The target was the plasmid pRiA4b Orf3-like domain-containing protein.

Target sequence: MIYKIRIILDAKDDVFRDLEIEDSNTLEDLHNAITQAFGFLGSEMASFYTCDEDWNQDEEIALFDMSENGSDVKLMNEIFLEDILTEKTPKLIYVYDFFSMWTFFVELADIVDNEDGVTYPNVLFSFGELPDSPPEKNFESDNPEGENFDDNYTDDLGSYEDLDFDENWN

Starting minibinder: FWEIRRVIRMIRRLKERGITTDDIEELEDGLKALQYLREYGDLSPRERKRVNFLIQYILFLIEQLQQ

Modelled complex:
């Protein structure tokens, strides 16, 4: 069976991708399909979270186990889509990059038969573009820096002589 | 909120120039500050979520550097 899944960015603007993937694939396969559909490099930490119908987050399913207690978290490569996404439990939350915290709502939209000659996974529909930075980053404290034209007026100039981490230098 | 911002700025600066084993002590100081905030701070639910993700991220960085 083929799962039709909508992946919706948690943001003010509408940004989503509709994917088809085999129900026999793992959550790691879905993670890879999501990163490709949105143009991420795929080299960051990522997790899925189980949730209820109101998107209240519950259990973590990690790409790899880097927690303090190392051995009690479920892994994406050990969970098949048909065991975690069902018509009864059609929702997951996906977070990519724990520094940037790109957050997505994942919803099983339909279950259909495999089509001969079709390659899975694939992207059915793409709407919107990712913003330059995640929405939560704008609320946390980056607004003051993000609106400044440069640091000279708020910082001592000393950093200017060594400047260059080089958004200003070629 | 101030401490969270400071740790984010520190991580961003380290990422831009390339993080090395010399940075582990600064990362550990940031980790301890966030752990203190999680335990004793008056954090909103959103701030608490952010702090938890940053703690996991710093632990990831330190482990990668110690490989």
């Amino acid at each position: 069976m083929i799962y039709k899944i909508r992946i919706i960015l948690d943001a003010k603007d509408d940004v989503f991708r509709d994917l088809e993937i085999e129900d026999s694939n793992t959550l790691e396969d879905l993670h890879n399909a999501i990163t490709q559909a949105f143009g991420f490099l795929g080299s960051e930490m990522a997790s899925f979270y189980t949730c209820d119908e109101d998107w209240n987050q519950d259990e973590e399913i990690a790409l790899f186990d880097m927690s303090e207690n190392g051995s009690d978290v479920k892994l994406m490569n050990e969970i098949f889509l048909e065991d975690i996404l069902t018509e009864k439990t059609p929702k997951l939350i996906y977070v990519y990059d724990f520094f940037s915290m790109w957050t997505f709502f994942v919803e099983l939209a339909d279950i259909v038969d495999n089509e001969d000659g079709v390659t899975y996974p694939n992207v059915l529909f793409s709407f919107g573009e990712l913003p330059d930075s995640p929405p939560e980053k704008n609320f946390e404290s980056d607004n003051p820096e993000g609106e400044n034209f440069d640091d000279n007026y708020t910082d001592d100039l000393g950093s200017y002589e060594d400047l260059d981490f080089d958004e200003n230098w070629n | 909120f101030w401490e969270i911002r400071r740790v984010i700025r520190m991580i961003r600066r380290l990422k831009e120039r390339g993080i090395t084993t010399d940075d582990i002590e600064e990362l550990e100081d940031g980790l301890k500050a966030l752990q203190y905030l999680r335990e004793y701070g008056d954090l909103s639910p959103r701030e608490r979520k952010r702090v938890n993700f940053l703690i996991q991220y710093i632990l990831f960085l330190i482990e990668q550097l110690q490989q």

Every structure and outcome below came from computational prediction, and none was measured in a laboratory.

## Candidate 1

The starting design, the first baseline, received p.Gln56Lys and p.Phe60Trp in helix 3. Binder Gln56 had rested on target Phe98, and binder Phe60 on target Met45 and Phe64. Predicted binding surpassed that of the baseline, and both mutations were kept.

In a shifted pose, Lys56 retained Phe98 and formed a salt bridge with target Glu60, while Trp60 lay against target Glu44, Met45 and Met66. The charge pair, the broader ring or both may have helped.

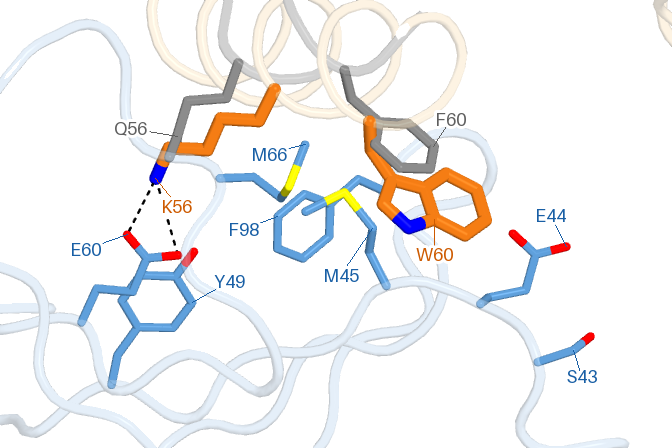
Mutations p.Gln56Lys and p.Phe60Trp near target Glu44, Met45, Glu60, Met66 and Phe98, with old side chains gray, new ones orange and target residues blue. These views use one predicted model apiece and draw its polar contacts as dashes; the description keeps to bonds found in a majority of the models.

## Candidate 2

This candidate combined p.Arg5Ala in helix 1 with p.Lys49Tyr in helix 3. Arg5 had contacted target Phe139 and Asn143, while Lys49 had grazed target Gln57 and Met101. The modelled complex was likely far looser than with the baseline, which stayed in place. The binder could not be positioned reliably, so no contacts explained the loss.

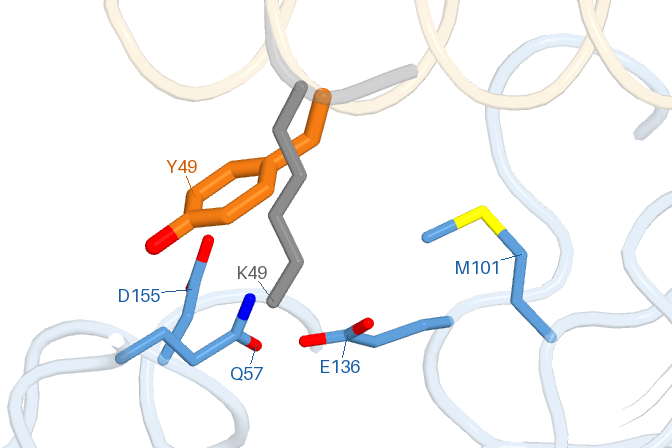
Mutation p.Lys49Tyr, overlaid on the earlier pose, near target Gln57 and Met101.

## Candidate 3

Mutations p.Arg5Trp in helix 1 and p.Glu47Arg in helix 3 replaced two neighbours of target Phe139; Arg5 had also touched target Asn143. Checked in silico, the pair looked like a downgrade and was dropped.

The binder moved, with Trp5 only brushing target Asn152 and Arg47 meeting target Tyr153. Neither reached Phe139, which may have been the cost.

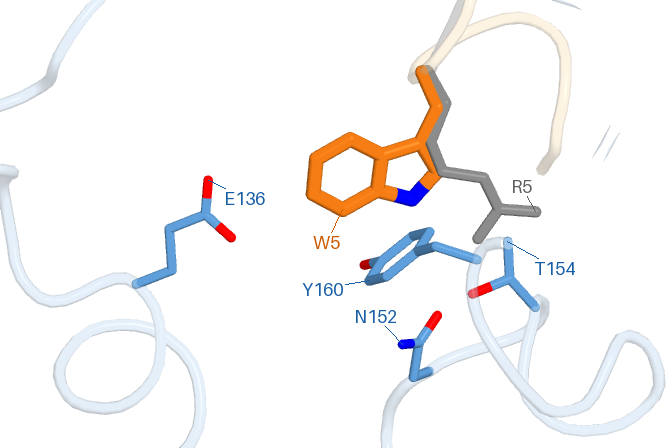
Mutation p.Arg5Trp near target Glu136, Asn152 and Tyr160, with the old binder overlaid on the new pose.

## Candidate 4

Next came p.Lys15Tyr in helix 1 and p.Ile55Trp in helix 3. Lys15 had leaned on target Phe99, and Ile55 on target Glu68. The predicted outcome was a binder far looser than the baseline, and the pair was discarded. No dependable pose emerged, so crowding by the larger rings remained a guess.

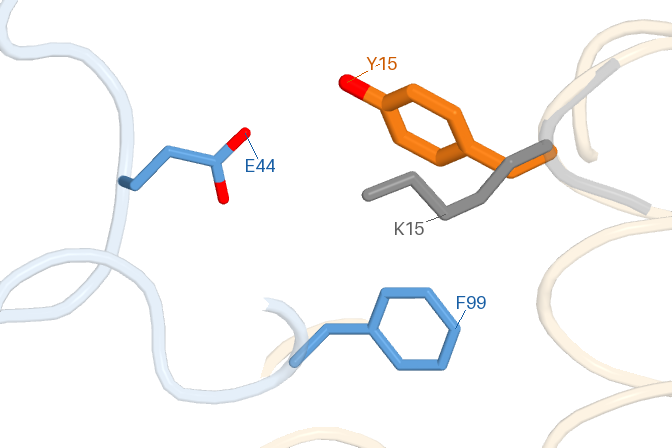
Mutation p.Lys15Tyr, overlaid on the earlier pose, near target Glu44 and Phe99.

## Candidate 5

Here p.Lys49Tyr was made alone, replacing the lysine that lightly touched target Gln57 and Met101. Computed binding trailed far behind that of the baseline, which remained candidate 1.

The pose was too uncertain to show why. In this background, however, the tyrosine was enough to cause a large loss, so the result of candidate 2 could not be pinned on its alanine.

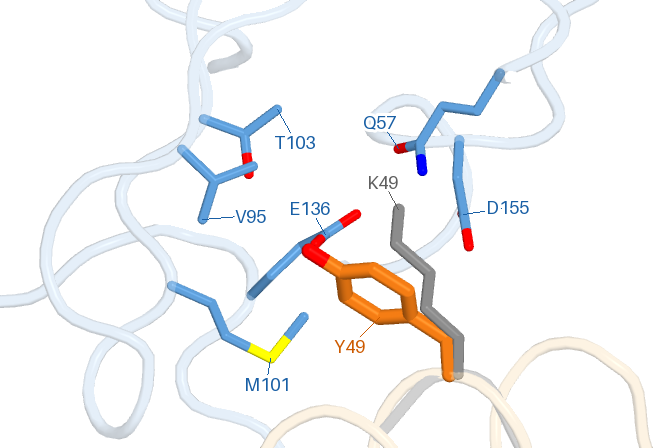
Mutation p.Lys49Tyr, overlaid on the earlier pose, near target Gln57, Val95 and Met101.

## Candidate 6

Mutation p.Arg5Gly in helix 1 accompanied p.Gln35Arg in helix 2. Arg5 had lain against target Phe139 and Asn143, and Gln35 had hydrogen-bonded to target Glu68. The complex was predicted to be far tighter, and this candidate became the baseline.

The pose changed, Gly5 made no lasting contact, and Arg35 formed a salt bridge with Glu68. A positive partner plausibly suited that carboxylate better than a neutral amide did, although removing the Arg5 side chain may also have let the binder settle.

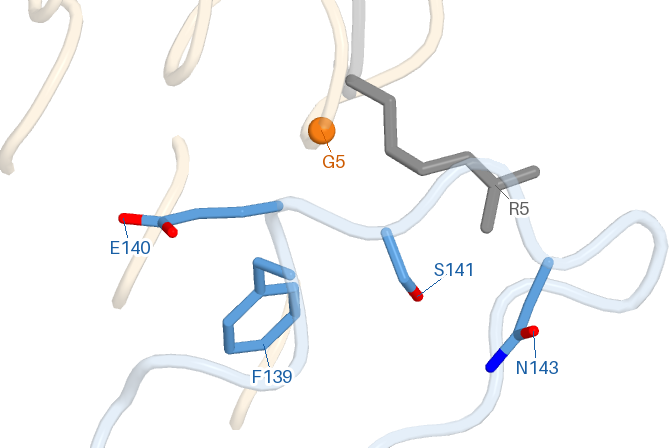
Mutation p.Arg5Gly near target Phe139, Glu140, Ser141 and Asn143.

## Candidate 7

This candidate carried p.Gly5Leu and p.Lys56Gln. Gly5 had lacked a steady partner, whereas Lys56 had engaged target Glu60 and Phe98. In silico, the pair looked like a large downgrade and was not kept.

Leu5 reached target Phe139, and Gln56 still touched Phe98, but the salt bridge was gone. Losing that charge pair was a likely cause, though renewed bulk at position 5 could have contributed.

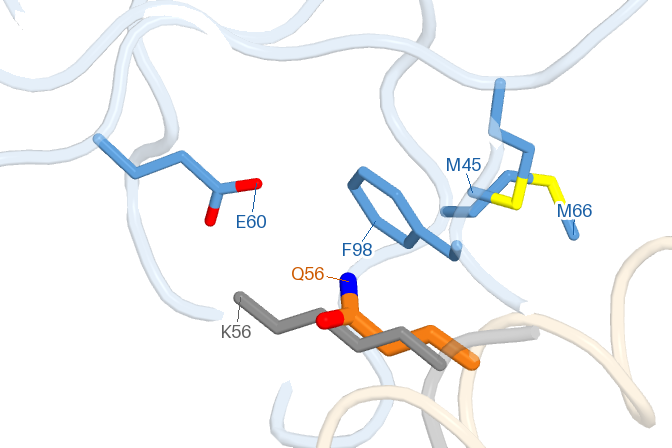
Mutation p.Lys56Gln near target Met45, Glu60, Met66 and Phe98.

## Candidate 8

Mutations p.Arg35Glu and p.Arg50Glu reversed two charges. Arg35 had paired with target Glu68. Arg50, in helix 3, had hydrogen-bonded to the backbone of target Phe98 and Phe99 and touched target Met101 and Phe139. The computed result was a binder likely much looser than the baseline, which stood.

No trustworthy pose was found. Glutamate would be expected to repel Glu68, and its charged side chain cannot donate hydrogen bonds to backbone carbonyls as arginine can.

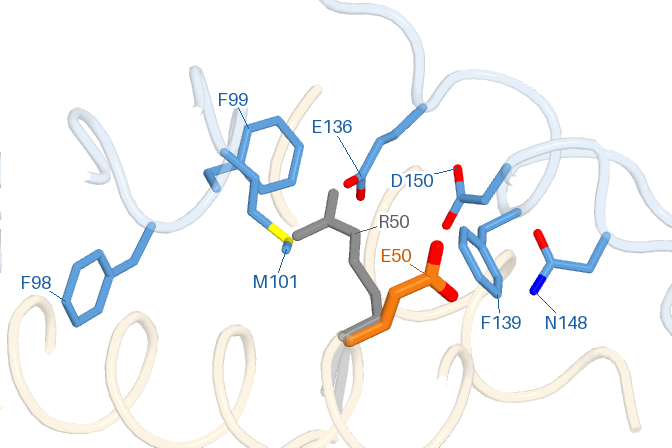
Mutation p.Arg50Glu, overlaid on the earlier pose, near target Phe98, Phe99, Met101 and Phe139.

## Candidate 9

Here p.Ile8His in helix 1 joined p.Tyr57Trp in helix 3. Ile8 had contacted target Phe99, Phe139 and Glu140, and binder Tyr57 had sat against target Phe98 and Phe99. Predicted binding fell far short of the baseline's, and neither mutation was retained.

The binder's placement was unresolved. A more polar side chain or a wider ring may have fitted poorly against the target's phenylalanines.

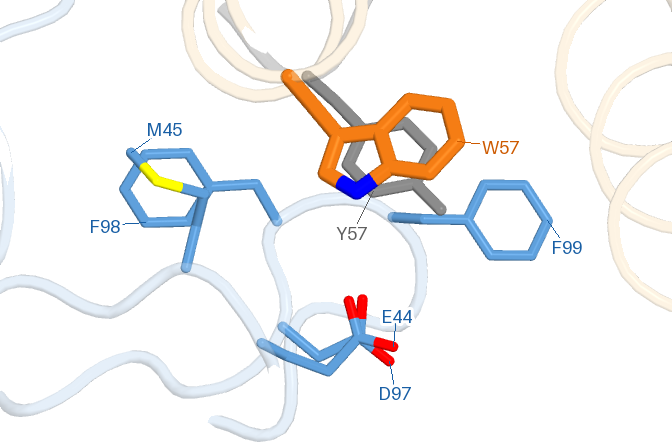
Mutation p.Tyr57Trp near target Asp97, Phe98 and Phe99.

## Candidate 10

Mutations p.Lys15Gly and p.Phe53Leu came together. Lys15 had touched target Phe99, while Phe53, in helix 3, had nestled among target Tyr49, Val95, Phe98 and Met101. The modelled complex was likely much looser, leaving the baseline unchanged.

Gly15 held no steady contact, and Leu53 kept only Phe98 and Met101. Leucine probably underfilled this hydrophobic site, and glycine may also have weakened helix 1.

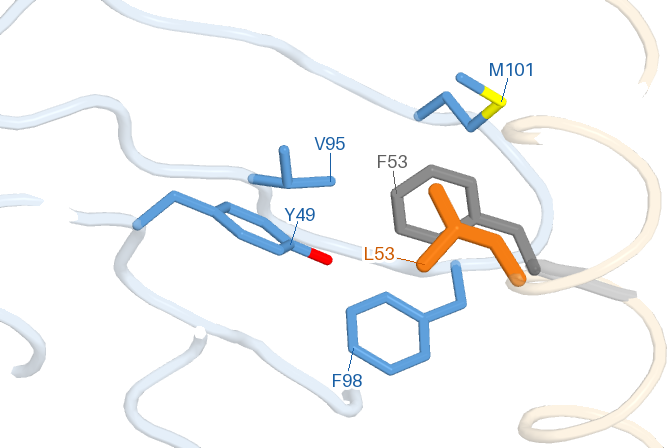
Mutation p.Phe53Leu near target Tyr49, Val95, Phe98 and Met101.

## Candidate 11

Mutation p.Lys49Tyr was now made on candidate 6, where Lys49 had rested on target Met101. Checked computationally, it looked like an upgrade and entered the baseline.

The binder repositioned, and its Tyr49 kept Met101 while hydrogen-bonding to target Gln57, roles that suit a ring bearing a hydroxyl. The same mutation had fared badly in candidate 5, before Gly5 and Arg35 were present. Those changes perhaps produced a pose that could accommodate the tyrosine.

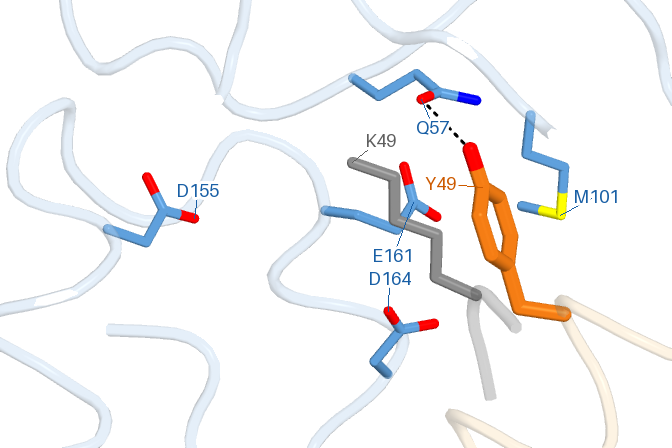
Mutation p.Lys49Tyr near target Gln57, Met101 and Asp155.

## Candidate 12

This candidate paired p.Arg38Lys in helix 2 with p.Arg50Met. Arg38 had formed a salt bridge with target Glu68. Arg50 had hydrogen-bonded to the backbone of target Phe99 and touched target Met101 and Phe139. The prediction was a binder far looser than the baseline, and both mutations were set aside.

There was no reliable pose to inspect. Lysine preserved the charge, whereas methionine could not donate the backbone hydrogen bond, making position 50 the likelier, though unproven, cause.

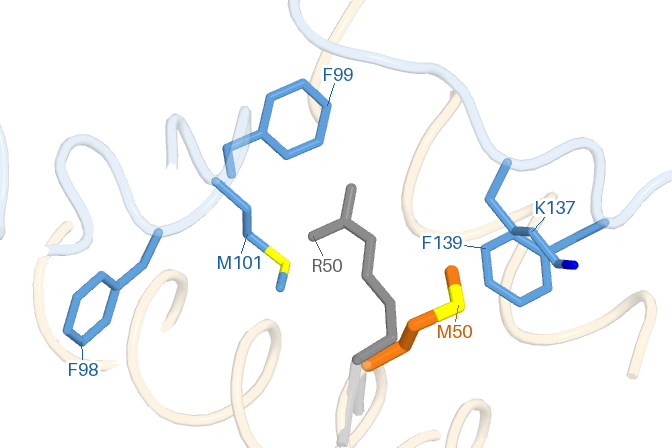
Mutation p.Arg50Met, overlaid on the earlier pose, near target Phe99, Met101 and Phe139.

## Candidate 13

Next were p.Arg38Met and p.Trp60Leu. Arg38 had paired with target Glu68, and binder Trp60 had covered target Glu44, Met45 and Met66. Expected binding lagged far behind that of the baseline, which was retained.

The binder could not be placed with confidence. Removing a charge pair and shrinking the surface offered to the methionines were both plausible costs.

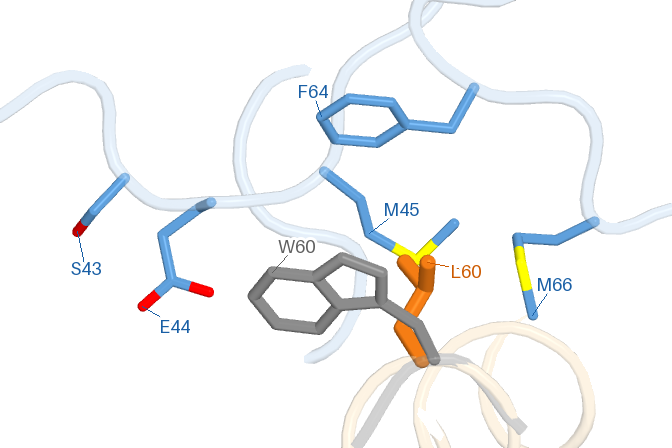
Mutation p.Trp60Leu, overlaid on the earlier pose, near target Glu44, Met45 and Met66.

## Candidate 14

Mutations p.Tyr49Lys and p.Lys56Gln restored two starting residues. Binder Tyr49 had engaged target Gln57 and Met101, and Lys56 had engaged target Glu60 and Phe98. The computed complex was likely far looser than with the baseline, and the reversions were dropped.

In an altered pose, Lys49 only skimmed Gln57, and Gln56 kept Phe98 without the salt bridge. Together with candidate 7, this suggested that the charge at position 56 mattered.

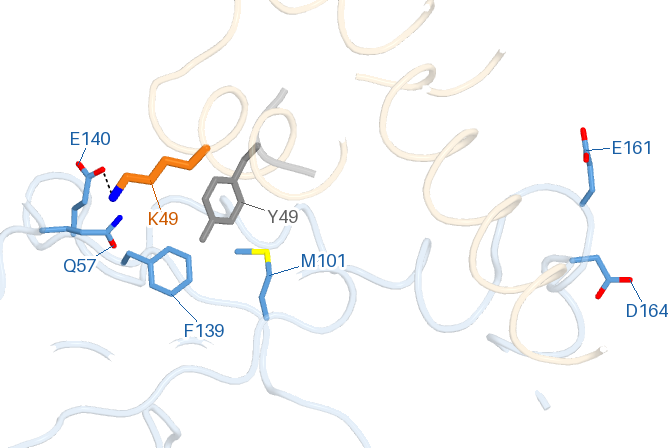
Mutation p.Tyr49Lys near target Gln57, Met101 and Phe139.

## Candidate 15

Helix 3 received p.Arg46Pro and p.Leu59Phe. Arg46 had made glancing contact with target Lys137 and Asp166, and Leu59 had lain against target Glu68. In silico, this looked like a steep downgrade, so the baseline held.

The binder shifted: Pro46 grazed target Phe139, Phe59 met target Met66 instead of Glu68, and binder Ile55 also lost Glu68. Either proline's rigid backbone or the larger ring may have displaced the helix.

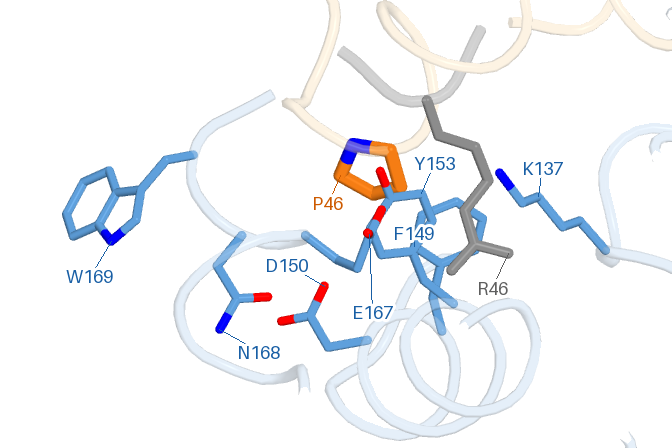
Mutation p.Arg46Pro near target Lys137, Phe149 and Tyr153.

## Candidate 16

The single mutation p.Leu59Arg replaced the leucine beside target Glu68. The predicted outcome was a binder much looser than the baseline, and the arginine was not adopted.

No clear pose was available to explain this. A nearby acid evidently did not guarantee a gain from positive charge; with candidate 15, the result suggested a preference for a compact aliphatic side chain here.

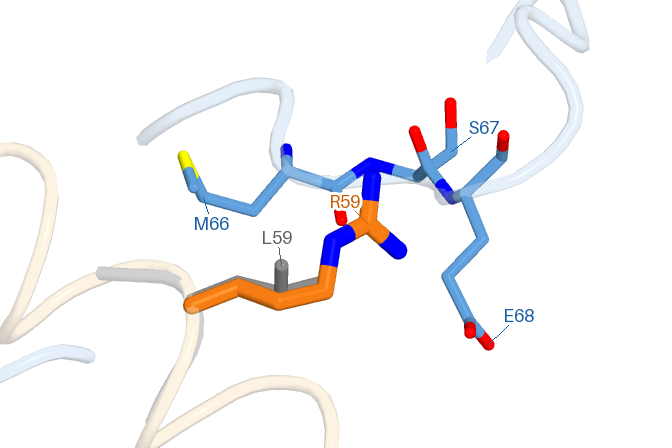
Mutation p.Leu59Arg, overlaid on the earlier pose, near target Met66, Ser67 and Glu68.

## Candidate 17

This candidate combined p.Phe1Gly at the binder's amino terminus with p.Ile8Thr in helix 1. Phe1 had made no persistent contact, and Ile8 had touched target Phe99. Predicted binding exceeded that of the baseline, and both mutations were carried forward.

The pose shifted, but Gly1 remained unengaged and Thr8, branched like isoleucine, still met Phe99. The contacts did not explain the gain.

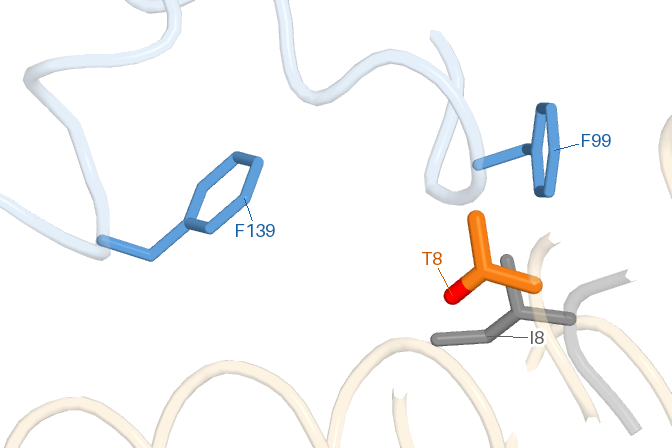
Mutation p.Ile8Thr near target Phe99 and Phe139.

## Candidate 18

Here p.Trp2His in helix 1 accompanied p.Arg46Leu. Trp2 had no regular target partner, while Arg46 by now rested on target Phe139. The modelled complex was likely far looser than with the baseline, and the pair was rejected.

The pose was uncertain. Leucine may have replaced arginine poorly against the aromatic ring, although an indirect effect of position 2 could not be excluded.

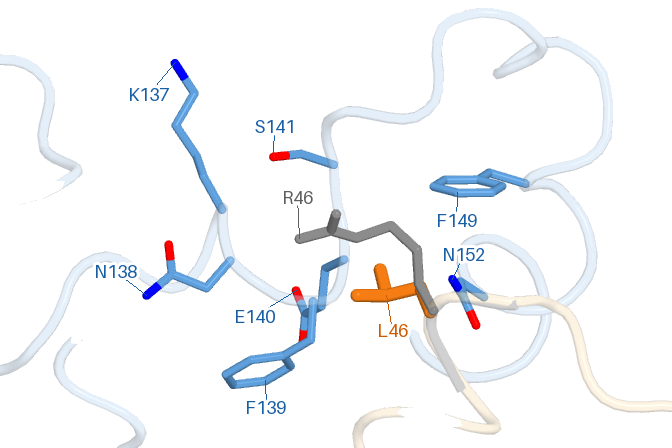
Mutation p.Arg46Leu, overlaid on the earlier pose, near target Asn138, Phe139 and Glu140.

## Candidate 19

Mutations p.Tyr49Leu and p.Tyr57Asp replaced two binder tyrosines. Tyr49 had hydrogen-bonded to target Gln57 and touched target Met101, while Tyr57 had lain against target Phe98 and Phe99. Checked in silico, the pair looked like a large downgrade and was left out.

No convincing pose formed. Leucine lacked the hydroxyl for Gln57, and aspartate put a charge beside hydrophobic rings; either could have accounted for the loss.

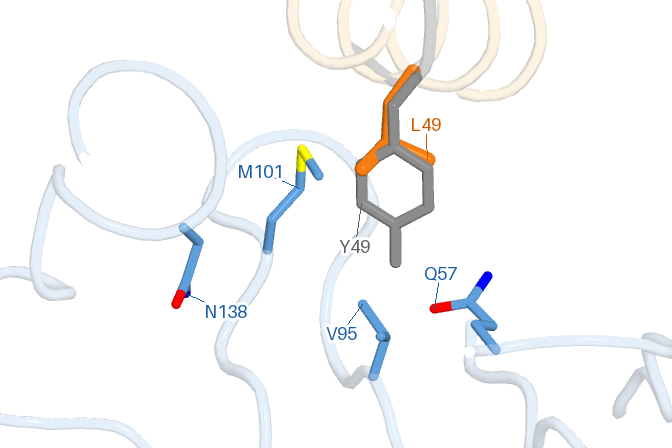
Mutation p.Tyr49Leu, overlaid on the earlier pose, near target Gln57, Val95 and Met101.

## What the predictions favored

Candidate 17 was the best design, with a confidently modelled interface and predicted binding far better than at the start. It carried p.Phe1Gly, p.Arg5Gly, p.Ile8Thr, p.Gln35Arg, p.Lys49Tyr, p.Gln56Lys and p.Phe60Trp.

Final minibinder: GWEIGRVTRMIRRLKERGITTDDIEELEDGLKALRYLREYGDLSPRERYRVNFLIKYILWLIEQLQQ

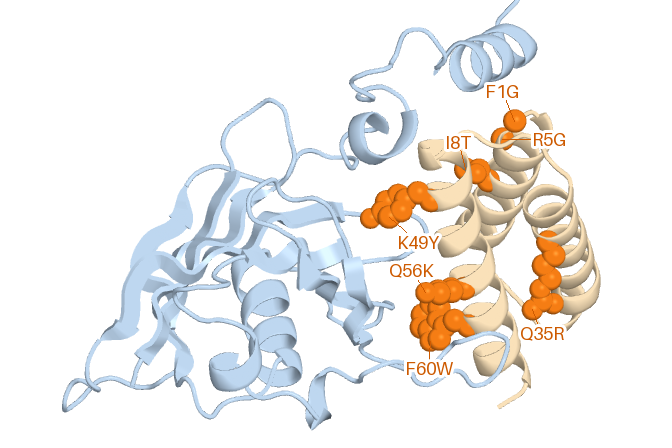
The whole final complex, with the target pale blue, the binder pale orange and side chains differing from the start as orange spheres.

The predictions favored a binder whose helix 3 covered the target's hydrophobic residues with aromatic rings. Binder Phe53 sat among target Tyr49, Val95, Phe98 and Met101, binder Tyr57 against target Phe98 and Phe99, and binder Trp60 over target Met45 and Met66. Binder Thr8, Ile11, Arg12, Lys15 and Leu54 also surrounded Phe99.

Around this core, they favored positive charges and hydrogen-bond donors with specific partners: binder Lys56 for target Glu60, binder Arg35 and Arg38 for target Glu68, and binder Arg50 for the backbone of target Phe98 and Phe99, with binder Arg46 against target Phe139. Binder Tyr49 suited target Gln57, but helped only once Gly5 and Arg35 were present.

They disfavored arginine at binder position 59 and, on the less certain evidence of paired mutations, removing those positive charges, shrinking the core rings, or adding bulk at binder positions 5, 15, 55, 57 and 59.